# Fitting a helical minibinder to a C1q domain

How can a pair of helices grip a surface where hydrophobic side chains are scattered among hydroxyl groups and charges? That was the problem at this site on a C1q domain-containing protein from Alphaproteobacteria. Covering nonpolar surface is generally favorable, but polar groups that lose their water need new partners.

Target sequence: MVDRIIAGTINSDGSVKYGSGFSVSRPSEGHFMISFRPAFSQINGASATEIYDGDTRDNAVIISLSSTDLYVKVGDSHGDAKNRDFTFIASGIGEVTAAKSS

Starting minibinder, 67 residues: QSKEEERADAIAGAGRDMADMYEDFLRQNRKKGNPEPSEEALAKMMKILENFFEEFLRSIEEIMAQQ

Predicted complex (target, then binder):
């Protein structure tokens, strides 16, 4: 297995603006589930950043991270969850499926 | 062992996100001057959490089956 990076830019409505290797669900306001497709063999780390032309205290935070999913909460300066654009990057050890069969 | 730990971590992560969604729901109701959510609002929130967990289970089973 090799080092693997999954990166994406997610629109406020939950659609994918840039990136691949994952799917996105938005179960409630400002809560985004990013599912790695395929999962990492070993997840090492991730980061998420809100794309917002406003108050710098508005923020995207990682609620949880696993080899299968990355949960991001996007919010405003009052701590309220808000649907806004964000970008993320996740890094780890490569895919465990036979995505490229011989 | 390692596979069981990854599944347990994923389930725990989904649990944390559901708790956060529920706490956000309660917070929004308090901001509107409603210390307790209505039965209708609560039922809607419970349905959202139920749908979320169903989507999570489908996703994790699909992804883990690829391993």
């Amino acid at each position: 297995m090799v080092d693997r990076i999954i990166a994406g830019t997610i629109n406020s409505d939950g659609s994918v603006k840039y990136g691949s290797g994952f799917s996105v669900s938005r179960p409630s306001e400002g809560h985004f589930m990013i599912s790695f497709r395929p999962a990492f063999s070993q997840i090492n780390g991730a980061s998420a950043t809100e794309i917002y032309d406003g108050d710098t205290r508005d923020n995207a935070v990682i609620i949880s991270l696993s080899s299968t999913d990355l949960y991001v909460k996007v919010g405003d300066s009052h701590g309220d969850a808000k649907n806004r654009d964000f970008t993320f990057i996740a890094s780890g050890i490569g895919e465990v499926t036979a995505a490229k069969s011989s | 062992q390692s596979k069981e730990e990854e599944r347990a971590d994923a389930i725990a992560g989904a649990g944390r996100d559901m708790a956060d969604m529920y706490e956000d729901f309660l917070r929004q109701n308090r901001k509107k001057g409603n210390p307790e959510p209505s039965e209708e609002a609560l039922a809607k929130m419970m349905k959202i959490l139920e749908n979320f967990f169903e989507e999570f289970l489908r996703s994790i089973e699909e992804i883990m089956a690829q391993q």

Binder helix 1 ran past target S64, Y71, H31 and K73 toward the loop holding D80. Helix 2 stretched from target P27 and M33 to R37, A39 and T68. All structures and binding outcomes here were computed rather than measured. Each candidate was made from, and compared with, the best design so far, called the working design.

## 1. F52M

Predicted binding was examined for F52M, and the result was a loss. The binder's phenylalanine had rested against target P27, M33 and Y71, whereas the methionine variant could not be placed reliably. A flexible chain probably covered this patch less well than a flat ring.

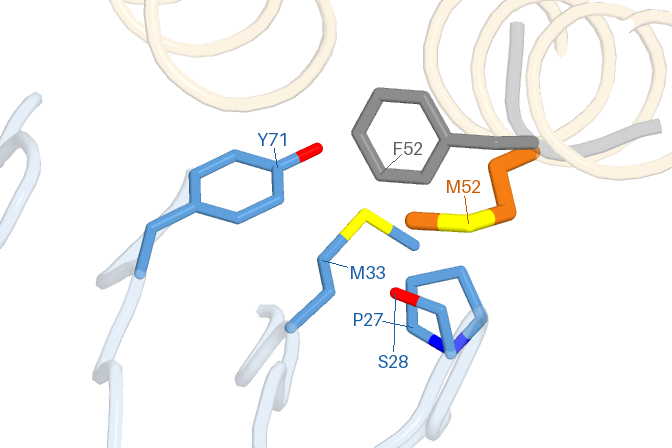
F52M overlaid on the earlier pose, with the old side chain gray, the new one orange and target P27, M33 and Y71 blue. These views use one predicted model apiece and draw its polar contacts as dashes; the text goes by what most predictions agree on, which may be fewer bonds.

## 2. R27Q

Weaker binding was computed for R27Q. Binder R27 had hydrogen-bonded to the backbone of target G79. Glutamine is shorter and uncharged, but without a dependable pose the cause of the loss remained unclear.

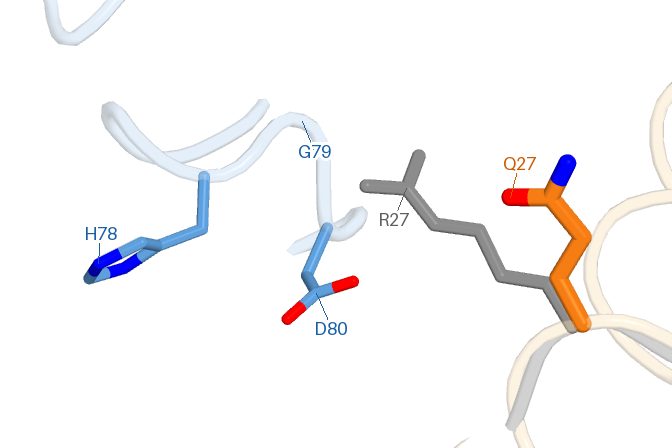
R27Q overlaid on the earlier pose, beside target H78, G79 and D80.

## 3. Q28N and F56G

When Q28N and F56G were introduced, predicted binding declined. Binder Q28 had hydrogen-bonded to target D80, while F56 had grazed target M33, D69 and Y71. No convincing complex emerged. The shorter amide, the missing ring or glycine's tendency to loosen helices could each have contributed.

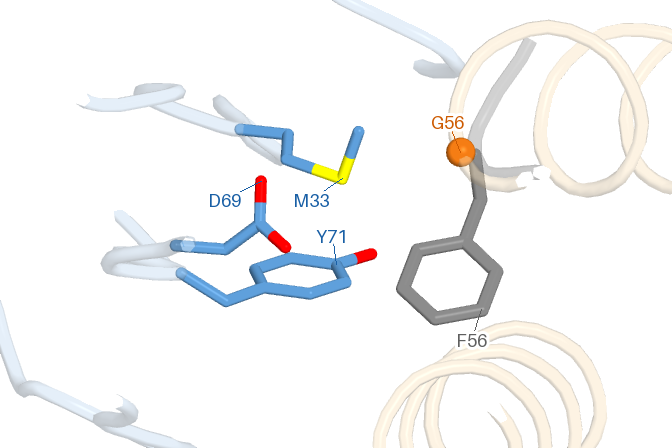
F56G beside target M33, D69 and Y71.

## 4. R16K and D20L

For R16K with D20L, the binding prediction was a loss. Binder R16 had brushed target I63 and S64, and D20 had lain against target I63 while forming a salt bridge with K73. Leucine cannot pair charges, but the pose was uncertain and neither substitution was tested alone.

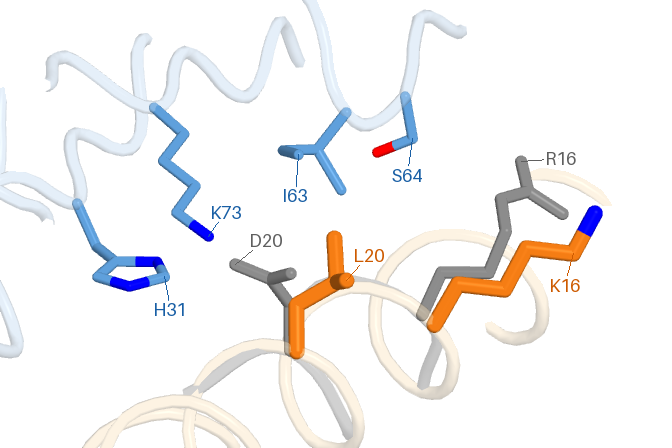
R16K and D20L overlaid on the earlier pose, near target I63, S64 and K73.

## 5. I48V

The calculation for I48V gave weaker binding. Binder I48, on helix 2, had only skimmed target P27 and S28, yet removing a methylene group left no trustworthy pose. Such light contacts did not readily explain the result.

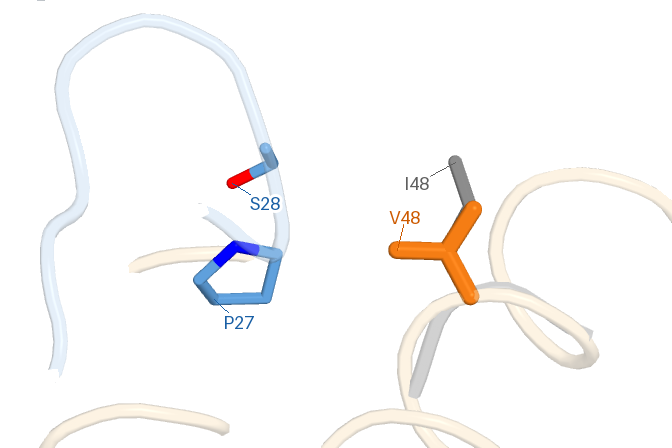
I48V overlaid on the earlier pose, near target P27 and S28.

## 6. R16G, D20T and K31R

With R16G, D20T and K31R in helix 1, modelled binding declined. Binder D20 and K31 had formed salt bridges with target K73 and D80, respectively. Threonine removed a charge, arginine preserved one, and glycine may have destabilized the helix. No reliable pose distinguished these effects, and the starting sequence remained the working design.

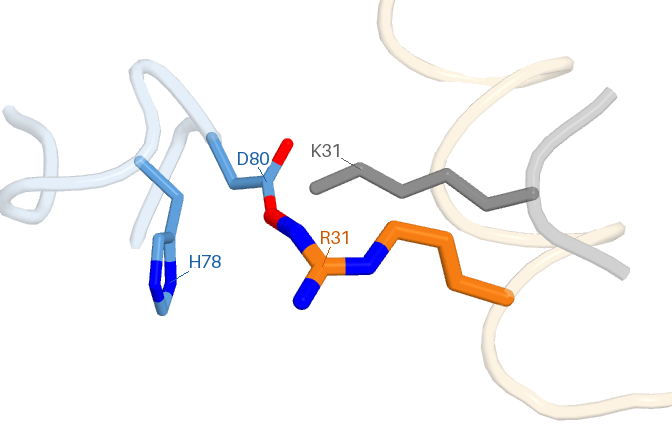
K31R beside target H78 and D80.

## 7. M64L

Examining M64L revealed a large gain in predicted binding. Near the end of binder helix 2, methionine had pressed against target T68, which leucine touched only lightly. Binder E6 now met T68 while binder I63 left it, and binder D17 gained a hydrogen bond to target H31. Leucine may have let the helices settle more favorably. M64L was carried forward.

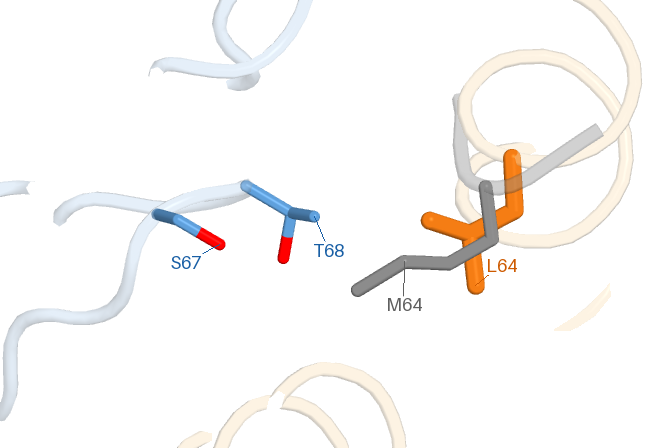
M64L beside target S67 and T68.

## 8. E6M and D20S

Tighter binding was computed for E6M with D20S. Binder M6 stayed against target S67 but lacked glutamate's hydrogen bond to it and its contact with T68. Binder S20 still met target I63, giving up aspartate's hydrogen bond to H31 and salt bridge with K73.

Elsewhere, binder Q1 gained a hydrogen bond to target S67, and R16 to the backbone of target I63. Binder D17 switched from target H31 to S64, while E55 lost its hold on target S25 and M33. The new bonds may have outweighed the losses. Both substitutions were kept, though neither could be credited alone.

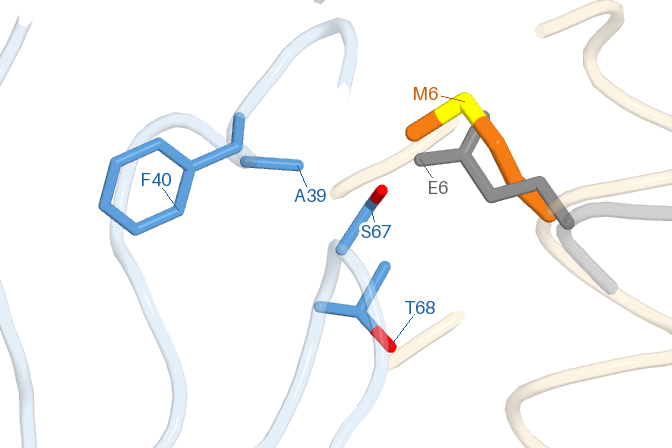
E6M beside target S67 and T68.

## 9. I63M

When I63M entered the working design, predicted binding declined sharply. The binder's isoleucine had leaned on target R37 and A39. Methionine instead met A39 and T68, and binder E62 lost its salt bridge with R37. The branched side chain may have held that arginine in position.

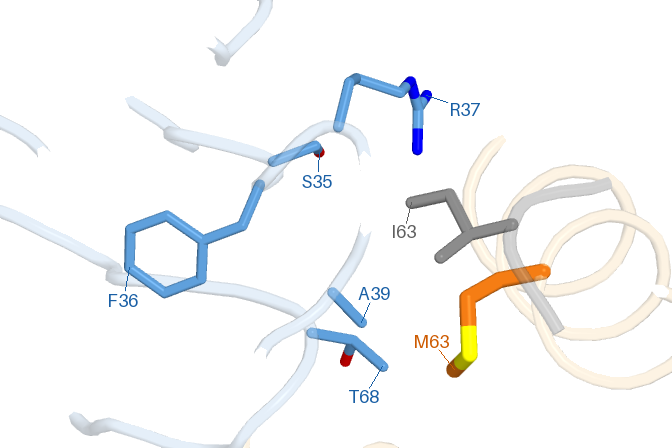
Binder I63M beside target R37, A39 and T68.

## 10. S20F

For S20F, the result was a large loss in predicted binding. Binder S20 had sat against target I63, and the variant found no credible placement. A bulky ring probably did not fit between target H31, I63 and K73.

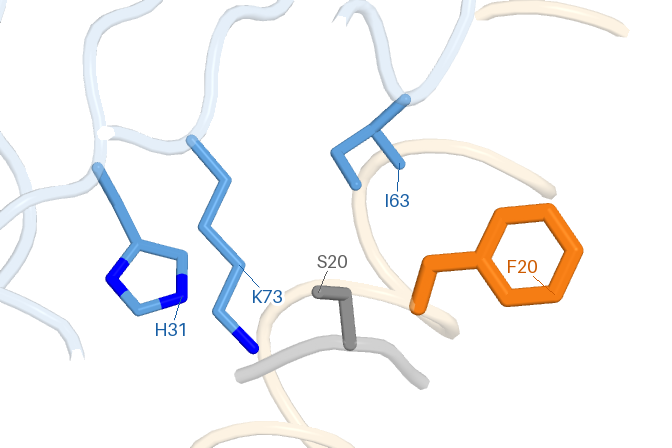
S20F beside target H31, I63 and K73.

## 11. M21W

Much weaker binding was computed for M21W. Binder M21 had covered target P27 and H31, whereas tryptophan met P27 and S28 and hydrogen-bonded to the latter. Among other shifts, binder F52 lost its packing against target Y71, and F56 against target M33. The large indole seemingly disturbed its aromatic neighbors.

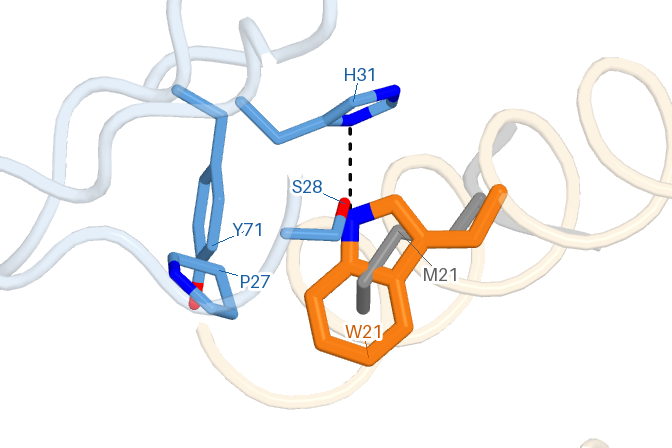
M21W beside target P27, S28, H31 and Y71.

## 12. Q66E

When Q66E was introduced, predicted binding held about steady. Neither side chain, at the end of binder helix 2, made lasting contact with the target, which probably explained the tolerance. Binder R16 lost its hydrogen bond to the target backbone at little apparent cost. Q66E was not kept.

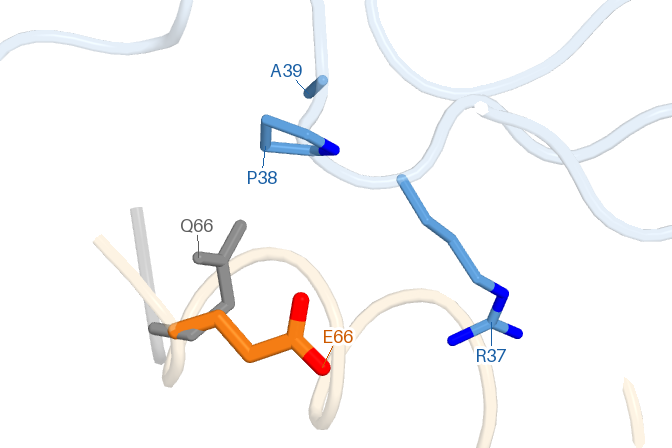
Q66E with target R37, P38 and A39.

## 13. D17G, I60L and Q67L

The binding prediction for D17G, I60L and Q67L together was a gain. Binder D17 had hydrogen-bonded to target S64 and rested on Y71. Glycine bonded to Y71 through its backbone, perhaps because having no side chain allowed a close approach. Binder L60 settled against target T68, which isoleucine had only grazed, while position 67 lost its faint contact with target P38.

Binder M21 also reached target S28, and M6 left target S67. All three substitutions were carried forward, their separate contributions unknown.

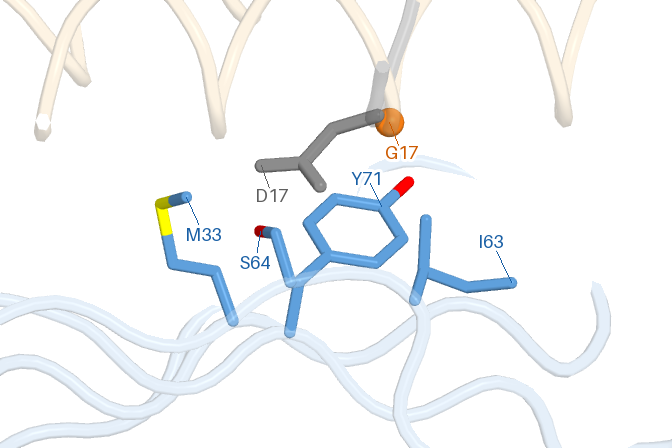
D17G beside target S64 and Y71.

## 14. R27N

Essentially unaltered binding was computed for R27N. Binder R27 had bonded to the backbone of target H78 and paired with D80, whereas asparagine made no persistent contact. Binder Q28 and K31 may have sufficed to hold this loop, although the contacts did not explain why R27Q had hurt the starting design. R27 stayed.

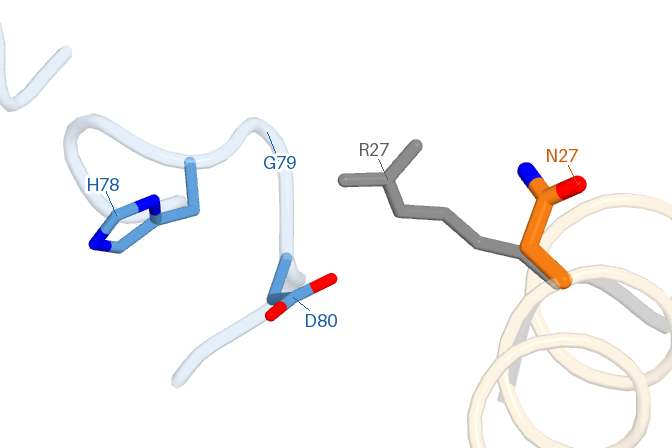
R27N with target H78, G79 and D80.

## 15. A10L, K31M and E55D

With A10L, K31M and E55D, predicted binding fell steeply. Binder A10 had lightly touched target S66, T68 and D69, K31 had paired with target D80, and E55 had skimmed target S25. Crowding by leucine and the missing lysine charge were both plausible causes, but the complex could not be modelled with confidence.

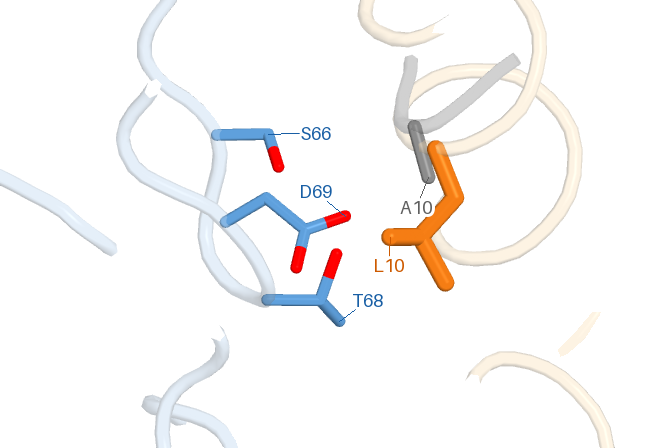
A10L beside target S66, T68 and D69.

## 16. G17H and S20Q

Examining G17H with S20Q showed a loss in predicted binding. Binder H17 traded glycine's backbone hydrogen bond for packing against target P27, H31 and Y71. Binder Q20 met target I63 and hydrogen-bonded to K73, both of which serine had by then only brushed. The added bulk may have cost more than these contacts returned.

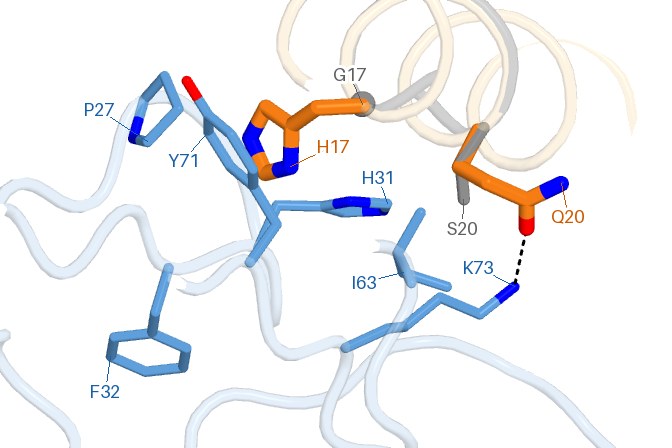
G17H and S20Q beside target P27, H31, I63, Y71 and K73.

## 17. M21Q and L60T

The calculation for M21Q with L60T gave weaker binding. Binder Q21 retained packing against target P27 and H31 and added hydrogen bonds to S28 and Y71. Binder T60 lost leucine's contact with target T68 and scarcely reached D69. Either the cost of dehydrating an amide or the lost nonpolar packing could have been responsible.

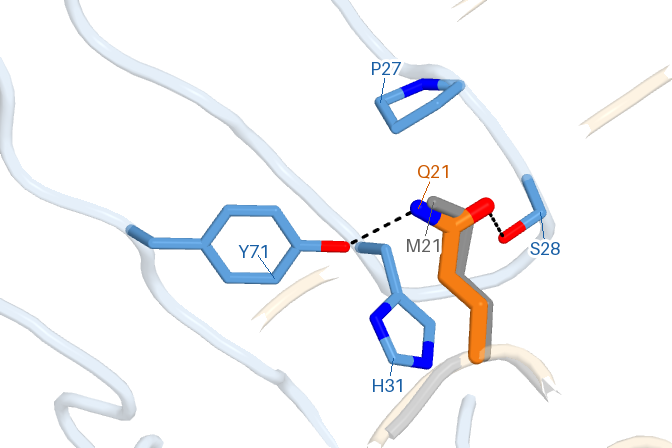
M21Q beside target P27, S28, H31 and Y71.

## 18. A10E and R16H

When A10E and R16H were introduced, predicted binding dropped greatly. Unlike alanine, binder E10 pressed into the target loop, hydrogen-bonding to S67 and T68, while binder position 16 remained peripheral. Binder Q1 lost its bond to target S67, E62 its salt bridge with target R37, and binder I63 its packing against target A39. Glutamate may have displaced this end of the binder, though its effect was not isolated.

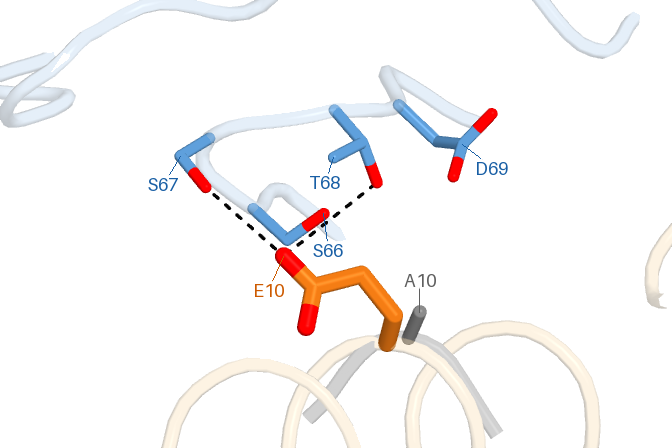
A10E beside target S66, S67, T68 and D69.

## The resulting design

Candidate 13 was the best overall, with far better predicted binding than the start and a confidently modelled interface. It carried E6M, D17G, D20S, I60L, M64L and Q67L.

Final sequence: QSKEEMRADAIAGAGRGMASMYEDFLRQNRKKGNPEPSEEALAKMMKILENFFEEFLRSLEEILAQL

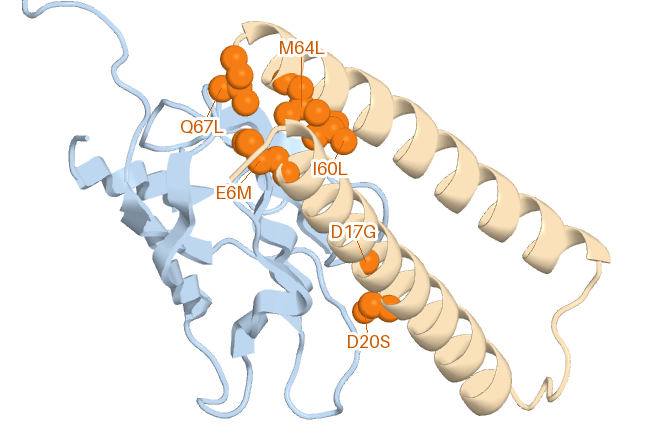
The final complex, with the target pale blue, the binder pale orange and side chains that differ from the start as orange spheres.

## What this target wants from a binder

The predictions favored a nonpolar center, with binder M21 and the aromatic F52 and F56 covering the patch formed by target P27, H31, M33 and Y71. Farther along helix 2, they favored branched hydrophobic side chains: binder L60 against target T68, binder I63 against target R37 and A39, and leucine at 64, the only substitution shown to help by itself.

Polar partners surrounded this center. Binder D24 engaged target H31 and K73, binder Q28 and K31 met target D80, and binder S59 and E62 held target R37. Binder G13 and G17 bonded through their backbones to target S64 and Y71.

The predictions also favored small residues at binder positions 10, 17 and 20, although much of that evidence came from combined substitutions. They argued against large rings at 20 and 21, methionine at 52 or 63, and shortening I48, and against pursuing new hydrogen bonds at the expense of existing packing.